Biochemist: The target is a putative inner membrane protein from Salmonella enterica, possibly just one domain of it.

Target sequence: MLSLTPDALNLSGNDFFKFWVSGNQRDKLRAGVYLLGVEDATENKLWCGYALFKTLTLNELVYVSLKNKTNEELSSRAAELIINKLIEYPCNI

Starting minibinder: NEEELEFENEEEFEDFIFLLYDAFKAYLFAKEYIESKGIKFTKEEFEKIIKRTVSRAGENYSEFSSDLIDKALKILLKIFDKIFKKQ

Backbone model:
């Protein structure tokens, strides 16, 4: 059963990254779609990458950022960790 | 056929809806985070973004027909409409 519980909103970076690098395709799809949601919601409001990073996938930038974090650093909410990497590429003001 | 594979298995459609719920939940967090910075979403902006997310999810993670993608989109927009009316 699908629900919008507080637990569903609190997906940790540890669990998200575990899904993302999993050998299980369903887990990988789950992580991929979660990442799309964060990216699409924040694009052009918190970050812009179009002019500077057209040759790099946005997902690769986030992957490298999370790959280099410790389990303690990954204890925060996954969406927050993703946003924190994306805002390194601010819109020109 | 409609040039796309249809779900012959309810499990696959349910999995897609579950995946879209994950994207939707991540979006709700991001929206609340953005609004805490004083930036507002219009209903039209949110609907455009959800359509984009559903489209990208369908293209990247499924071979759903356009009819099934539209059905999933309508489900998500109804959920969002309830949330917007709370404001």
């Amino acid at each position: 059963m699908l629900s919008l519980t507080p637990d569903a909103l609190n997906l940790s970076g540890n669990d998200f990254f575990k899904f993302w690098v999993s050998g299980n395709q369903r887990d990988k799809l789950r992580a991929g779609v979660y990442l799309l949601g964060v990216e699409d919601a924040t694009e052009n409001k918190l970050w812009c990458g179009y002019a500077l990073f057209k040759t790099l996938t946005l997902n690769e930038l986030v992957y490298v950022s999370l790959k280099n974090k410790t389990n303690e650093e990954l204890s925060s909410r996954a969406a927050e960790l993703i946003i924190n990497k994306l805002i390194e590429y601010p819109c020109n003001i | 056929n409609e040039e796309e594979l249809e779900f012959e298995n309810e499990e696959e459609f349910e999995d897609f809806i579950f995946l879209l719920y994950d994207a939707f939940k991540a979006y709700l967090f991001a929206k609340e985070y953005i609004e805490s910075k004083g930036i507002k979403f219009t209903k039209e902006e949110f609907e455009k973004i959800i359509k984009r997310t559903v489209s990208r999810a369908g293209e990247n993670y499924s071979e759903f027909s356009s009819d099934l993608i539209d059905k999933a989109l309508k489900i998500l927009l109804k959920i969002f409409d309830k949330i917007f009316k709370k404001q």

Structural biologist: All structures and outcomes here are computed rather than measured, with shifts in binding reflecting how a structure prediction model rates each variant's interface.

Biochemist: What happens with Asp15Tyr + Leu20Arg in the binder?

Structural biologist: The calculation strongly disfavors it. In the binder's first helix, Asp15 forms a salt bridge with target Arg26, and Leu20 grazes target Val33. The variant has no reliable pose. Losing the bridge or putting a charge beside valine could each be responsible.

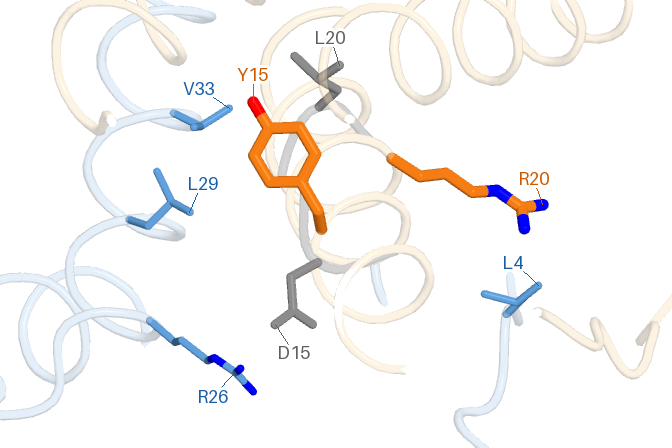
Asp15Tyr + Leu20Arg near target Arg26 and Val33, with old side chains gray, new ones orange and target residues blue. These views use one predicted model apiece and draw its polar contacts as dashes; the discussion ignores those that don't recur across predictions.

Biochemist: And Ile17Phe + Ile49Leu?

Structural biologist: That is disfavored. Binder Ile17 has no steady target contact, while Ile49, in the second helix, rests against target Asp40. Both stay hydrophobic, yet the placement becomes uncertain, and the contacts don't explain why.

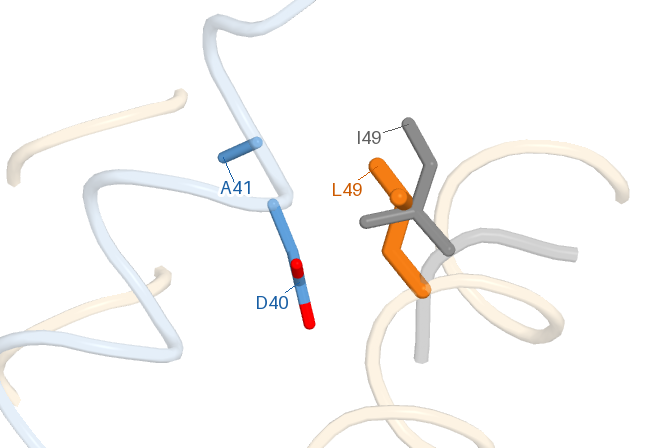
Ile49Leu beside target Asp40 and Ala41.

Biochemist: How does Tyr27Phe + Arg56Lys fare?

Structural biologist: The calculation is essentially indifferent. Binder Tyr27 packs against target Ala41, and phenylalanine adds Gly37 and Val38 as the pose shifts. Binder Lys56 keeps arginine's contact with target Leu36 but loses its salt bridge to Asp40. Gains and losses may cancel, and the starting sequence remains the working design.

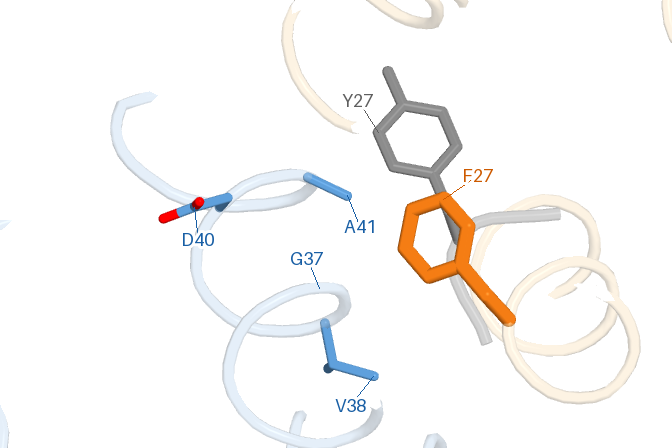
Tyr27Phe among target Gly37, Val38 and Ala41.

Biochemist: What about Tyr21Lys + Glu45Asp?

Structural biologist: It is disfavored, with no dependable pose. Binder Tyr21 lies against target Leu4, and binder Glu45 pairs with target Lys45. Lysine gives up the ring's flat surface, while aspartate keeps the charge but may not reach as well.

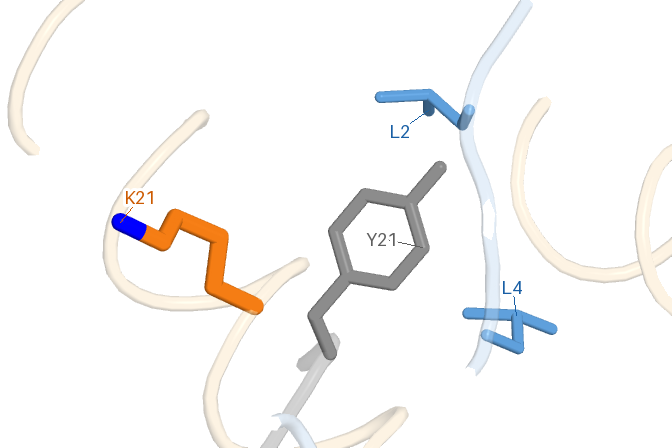
Tyr21Lys near target Leu2 and Leu4.

Biochemist: Suppose the changes are Glu45Arg + Tyr61Ile.

Structural biologist: The calculation disfavors them and cannot settle on a placement. Arginine would put a positive charge where the binder pairs with target Lys45. Tyr61, in a binder loop, covers target Leu29, Gly32, Val33 and Leu36, a patch that isoleucine may be too small to span.

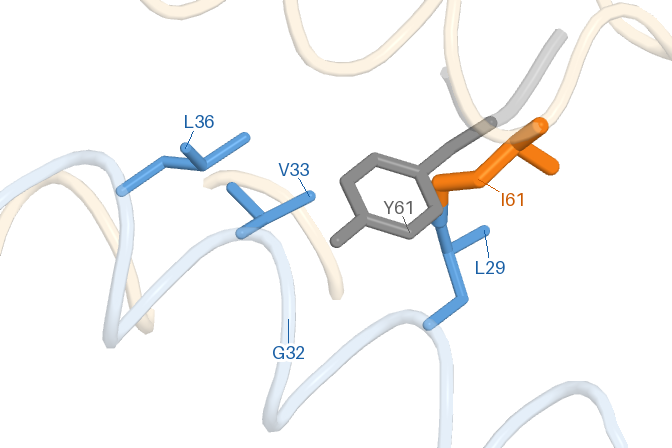
Tyr61Ile by target Leu29, Gly32, Val33 and Leu36.

Biochemist: What comes of Lys25Arg + Arg52Pro?

Structural biologist: That variant is heavily disfavored, and its pose is unreliable. Binder Lys25 packs against target Leu9, while binder Arg52 bridges to target Asp40 and Glu43. Proline cannot make those bridges and tends to break helices, so it is the likelier cause, though the changes aren't separated.

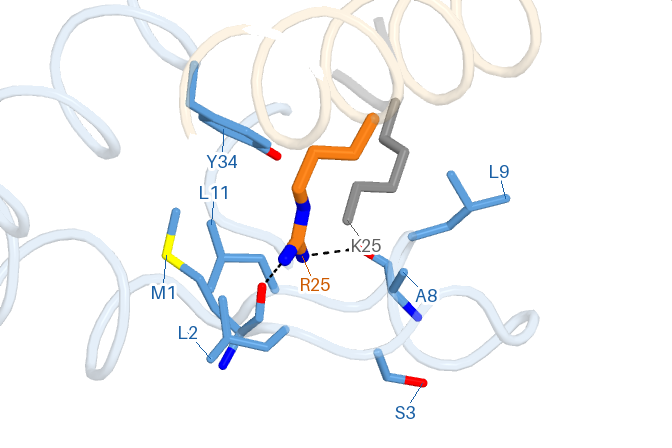
Lys25Arg near target Ala8, Leu9 and Tyr34.

Biochemist: And Asp15Glu + Ala23Met?

Structural biologist: It is disfavored, leaving no clear binding arrangement. Glutamate preserves the charge with which binder Asp15 meets target Arg26, but is longer. Binder Ala23 sits against target Val33, where a long methionine might fit awkwardly.

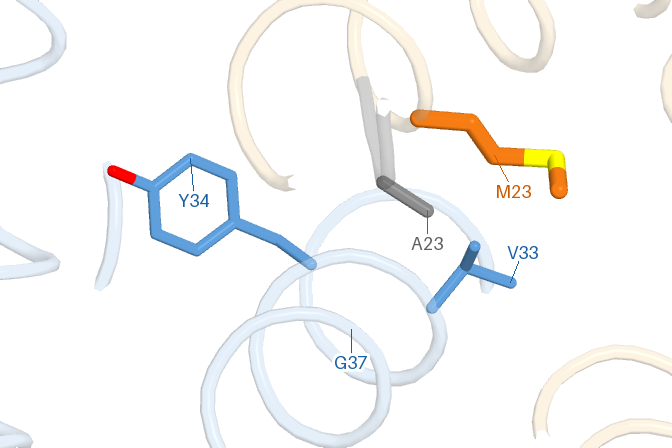
Ala23Met beside target Val33, Tyr34 and Gly37.

Biochemist: How about Tyr21Ser + Tyr61Thr?

Structural biologist: The calculation disfavors this pair and finds no convincing pose. Small polar side chains replace the binder rings lying on target Leu4 and on the patch from Leu29 to Leu36, probably leaving less hydrophobic surface buried.

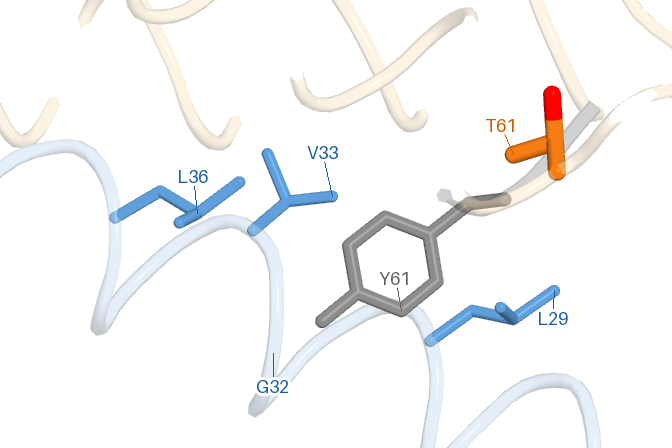
Tyr61Thr, laid onto the earlier design's pose, by target Leu29, Gly32, Val33 and Leu36.

Biochemist: What does Phe18Leu + Ile34Phe do?

Structural biologist: It comes out disfavored, with an uncertain placement. Binder Phe18 makes no lasting target contact, whereas binder Ile34 nestles against target Thr42, Lys45 and Leu46. A rigid ring might crowd that spot, but this pair alone can't establish that.

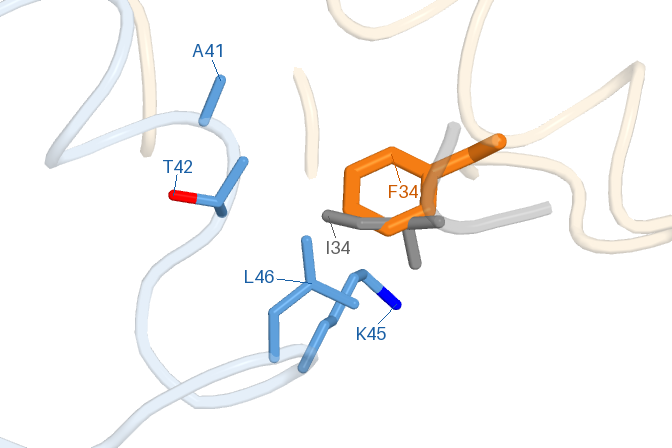
Ile34Phe against target Thr42, Lys45 and Leu46.

Biochemist: And Arg56Lys + Tyr61Phe?

Structural biologist: The variant is disfavored and has no trustworthy pose. Binder Arg56 bridges to target Asp40, and Tyr61 covers the patch around target Leu36. Arg56Lys was tolerated alongside Tyr27Phe, so the missing Tyr61 hydroxyl may matter, or Phe27 may have compensated earlier. The starting sequence is still the working design.

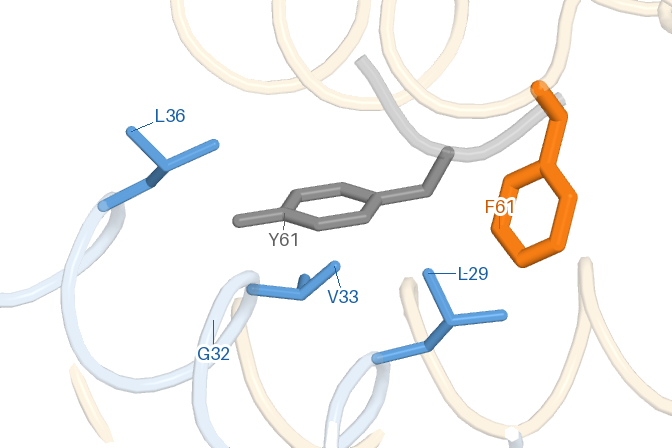
Tyr61Phe, superposed on the earlier design's pose, by target Leu29, Gly32, Val33 and Leu36.

Biochemist: What about Phe18Leu + Asp22Phe?

Structural biologist: The calculation favors it, and it becomes the working design. Binder Leu18 packs against target Arg26, Leu29 and Arg30, where phenylalanine had no steady contact. Binder Phe22 gives up aspartate's salt bridge to target Arg30 but packs against that residue, Phe19 and Tyr34. Elsewhere, binder Leu28 reaches target Leu9, while binder Arg52 loses its bridge to target Glu43.

Biochemist: Why trade a salt bridge for a ring?

Structural biologist: An exposed bridge competes with water, whereas a ring can bury itself against aromatic neighbors and arginine's hydrocarbon stem. That plausibly helps here, although Leu18 may share the credit.

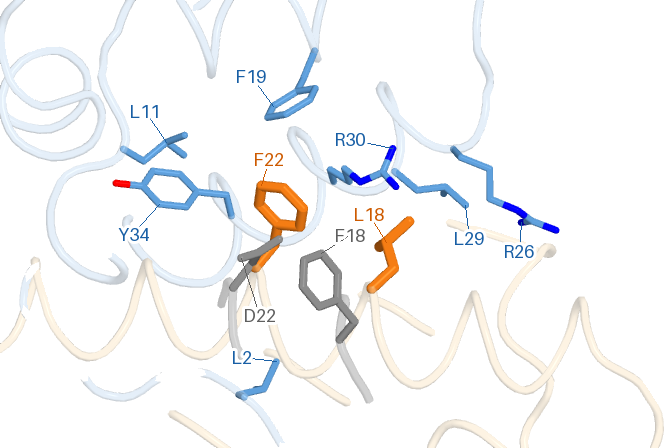
Phe18Leu + Asp22Phe against target Phe19, Arg26, Leu29, Arg30 and Tyr34.

Biochemist: How does Asp15Glu + Phe22His compare?

Structural biologist: It is strongly disfavored, with no settled pose. Histidine is smaller and more polar than binder Phe22, so it probably suits target Phe19, Arg30 and Tyr34 less well. Lengthening binder Asp15 may also disturb its pairing with target Arg26.

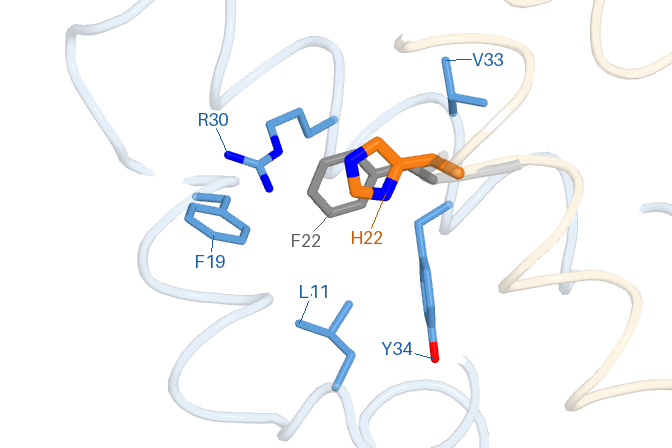
Phe22His among target Phe19, Arg30 and Tyr34.

Biochemist: And Ile17Leu + Thr53Lys?

Structural biologist: The calculation disfavors that by a wide margin and gives no firm placement. Binder Ile17 only brushes target Leu2. Binder Thr53, however, sits against target Leu36 and Gly37 and hydrogen-bonds to Asp40. Lysine complements that acid's charge but may be too long for the space.

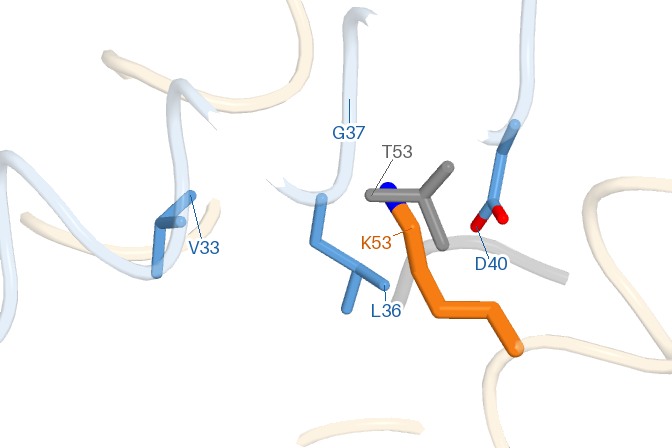
Thr53Lys near target Leu36, Gly37 and Asp40.

Biochemist: What happens with Leu19His + Ile49Val?

Structural biologist: It is disfavored. Binder Leu19 packs against target Val33; in a shifted pose, histidine instead meets target Phe19 and Arg30, hydrogen-bonding to the latter's backbone. Binder Val49 keeps isoleucine's contacts with target Asp40 and Ala41. New salt bridges form, but binder Leu18 leaves target Arg26, Leu29 and Arg30, and that lost packing may outweigh them.

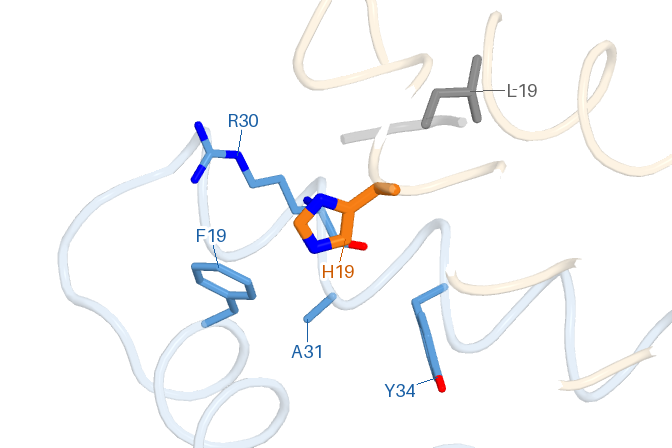
Leu19His near target Phe19 and Arg30, with the old binder laid onto the new pose.

Biochemist: What about Glu14Trp + Thr53Leu?

Structural biologist: That is sharply disfavored, with no credible pose. Binder Glu14 has only a glancing contact with target Arg26, while leucine removes the hydroxyl that binder Thr53 offers target Asp40. Both replacements of Thr53 are bulkier, suggesting a tight site, though neither comes alone.

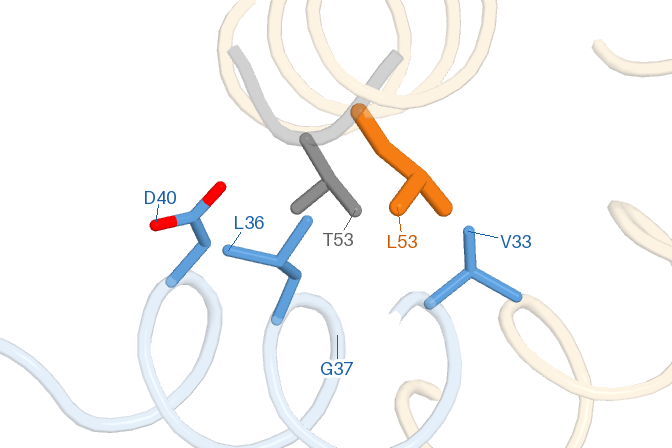
Thr53Leu by target Leu36, Gly37 and Asp40.

Biochemist: And Asp15Asn + Phe29Met?

Structural biologist: The calculation strongly favors it, making it the working design. Binder Asn15 replaces the salt bridge to target Arg26 with a hydrogen bond. Binder Phe29 packs against target Arg77, Ala79 and Glu80, and of these methionine clearly keeps only Arg77. The contacts don't explain such a large gain. Perhaps flexible methionine seats more easily, or asparagine keeps a suitable length at a lower cost of shedding water.

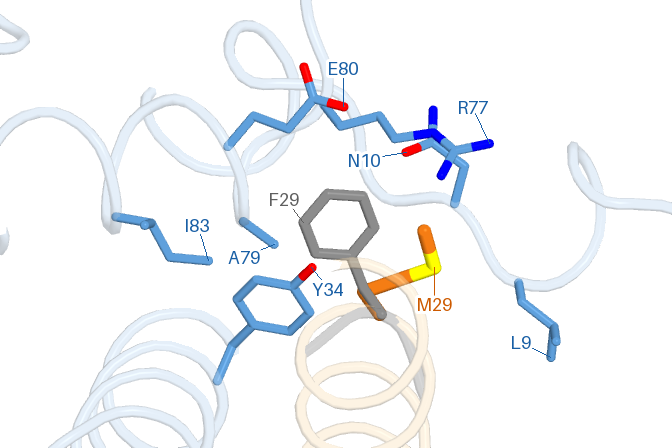
Phe29Met near target Arg77, Ala79 and Glu80.

Biochemist: How does Ala23Ile + Arg52Lys do?

Structural biologist: It is favored, and both changes join the working design. Binder Ala23 by now only skims target Val33, whereas isoleucine packs against it. Binder Arg52 rests on target Asp40 and Tyr50; lysine leaves Tyr50 and forms salt bridges with Asp40 and Glu43. Binder Tyr21 and Lys25 also gain hydrogen bonds to the backbone of target Ala8. Compact, branched isoleucine may fit where methionine might not, but the background and partner change differ too.

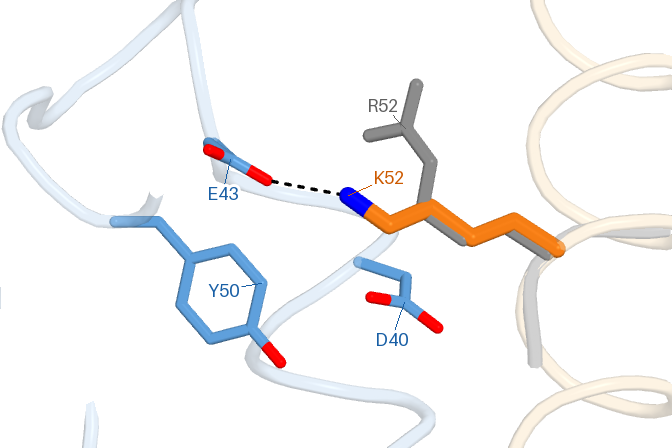
Arg52Lys beside target Asp40, Glu43 and Tyr50.

Biochemist: What about Phe22Asp + Phe64Asn?

Structural biologist: The calculation disfavors it. Binder Phe22 packs against target Leu11, Phe19, Arg30, Val33 and Tyr34. Aspartate restores the Arg30 salt bridge but keeps packing only there and at Val33. In the binder's loop, Phe64 covers target Leu29 and Val33, while asparagine makes no steady contact. The bridge apparently cannot make up for losing both rings.

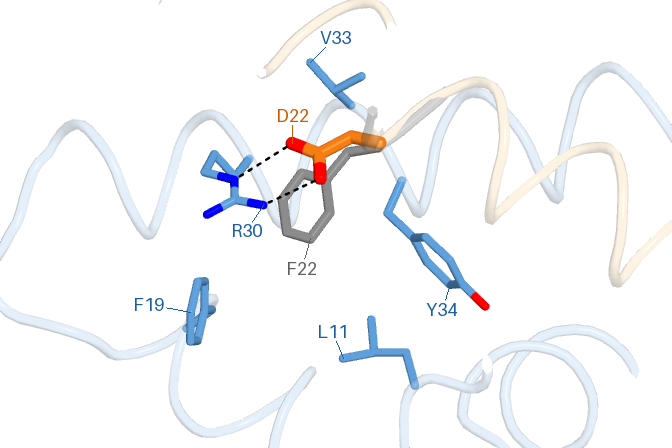
Phe22Asp among target Leu11, Phe19, Arg30, Val33 and Tyr34.

Biochemist: Which design comes out best overall?

Structural biologist: The one carrying Asp15Asn + Phe18Leu + Asp22Phe + Ala23Ile + Phe29Met + Arg52Lys. The calculation strongly favors it over the start, and its interface is confidently predicted.

Final sequence: NEEELEFENEEEFENFILLLYFIFKAYLMAKEYIESKGIKFTKEEFEKIIKKTVSRAGENYSEFSSDLIDKALKILLKIFDKIFKKQ

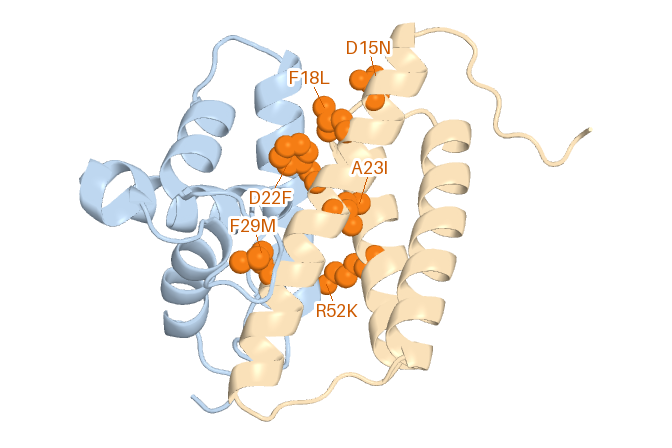
The whole final complex, with the target pale blue, the binder pale orange and side chains that differ from the start as orange spheres.

Biochemist: So what does this target want from a binder?

Structural biologist: The predictions favor hydrophobic coverage of the target helix bearing Leu29, Arg30, Val33 and Tyr34. The binder supplies aliphatic side chains at 18, 19 and 23, phenylalanine at 22, and the loop rings Tyr61 and Phe64. Alongside these, they favor binder Asn15 hydrogen-bonding to target Arg26, flexible Met29 by target Arg77, and Ile34 against target Leu46. Binder Tyr21 and Lys25 hold the target's backbone at Ala8.

Around target Glu39, Asp40 and Glu43, the predictions favor positive charges at binder 52 and 56 and a small hydrogen-bonding threonine at 53, while binder Glu45 answers target Lys45. They argue against polar replacements in the hydrophobic patch, bulk at 53, proline in the second helix and charge reversal at 45. Because every change comes paired with another, these preferences for single positions remain inferences.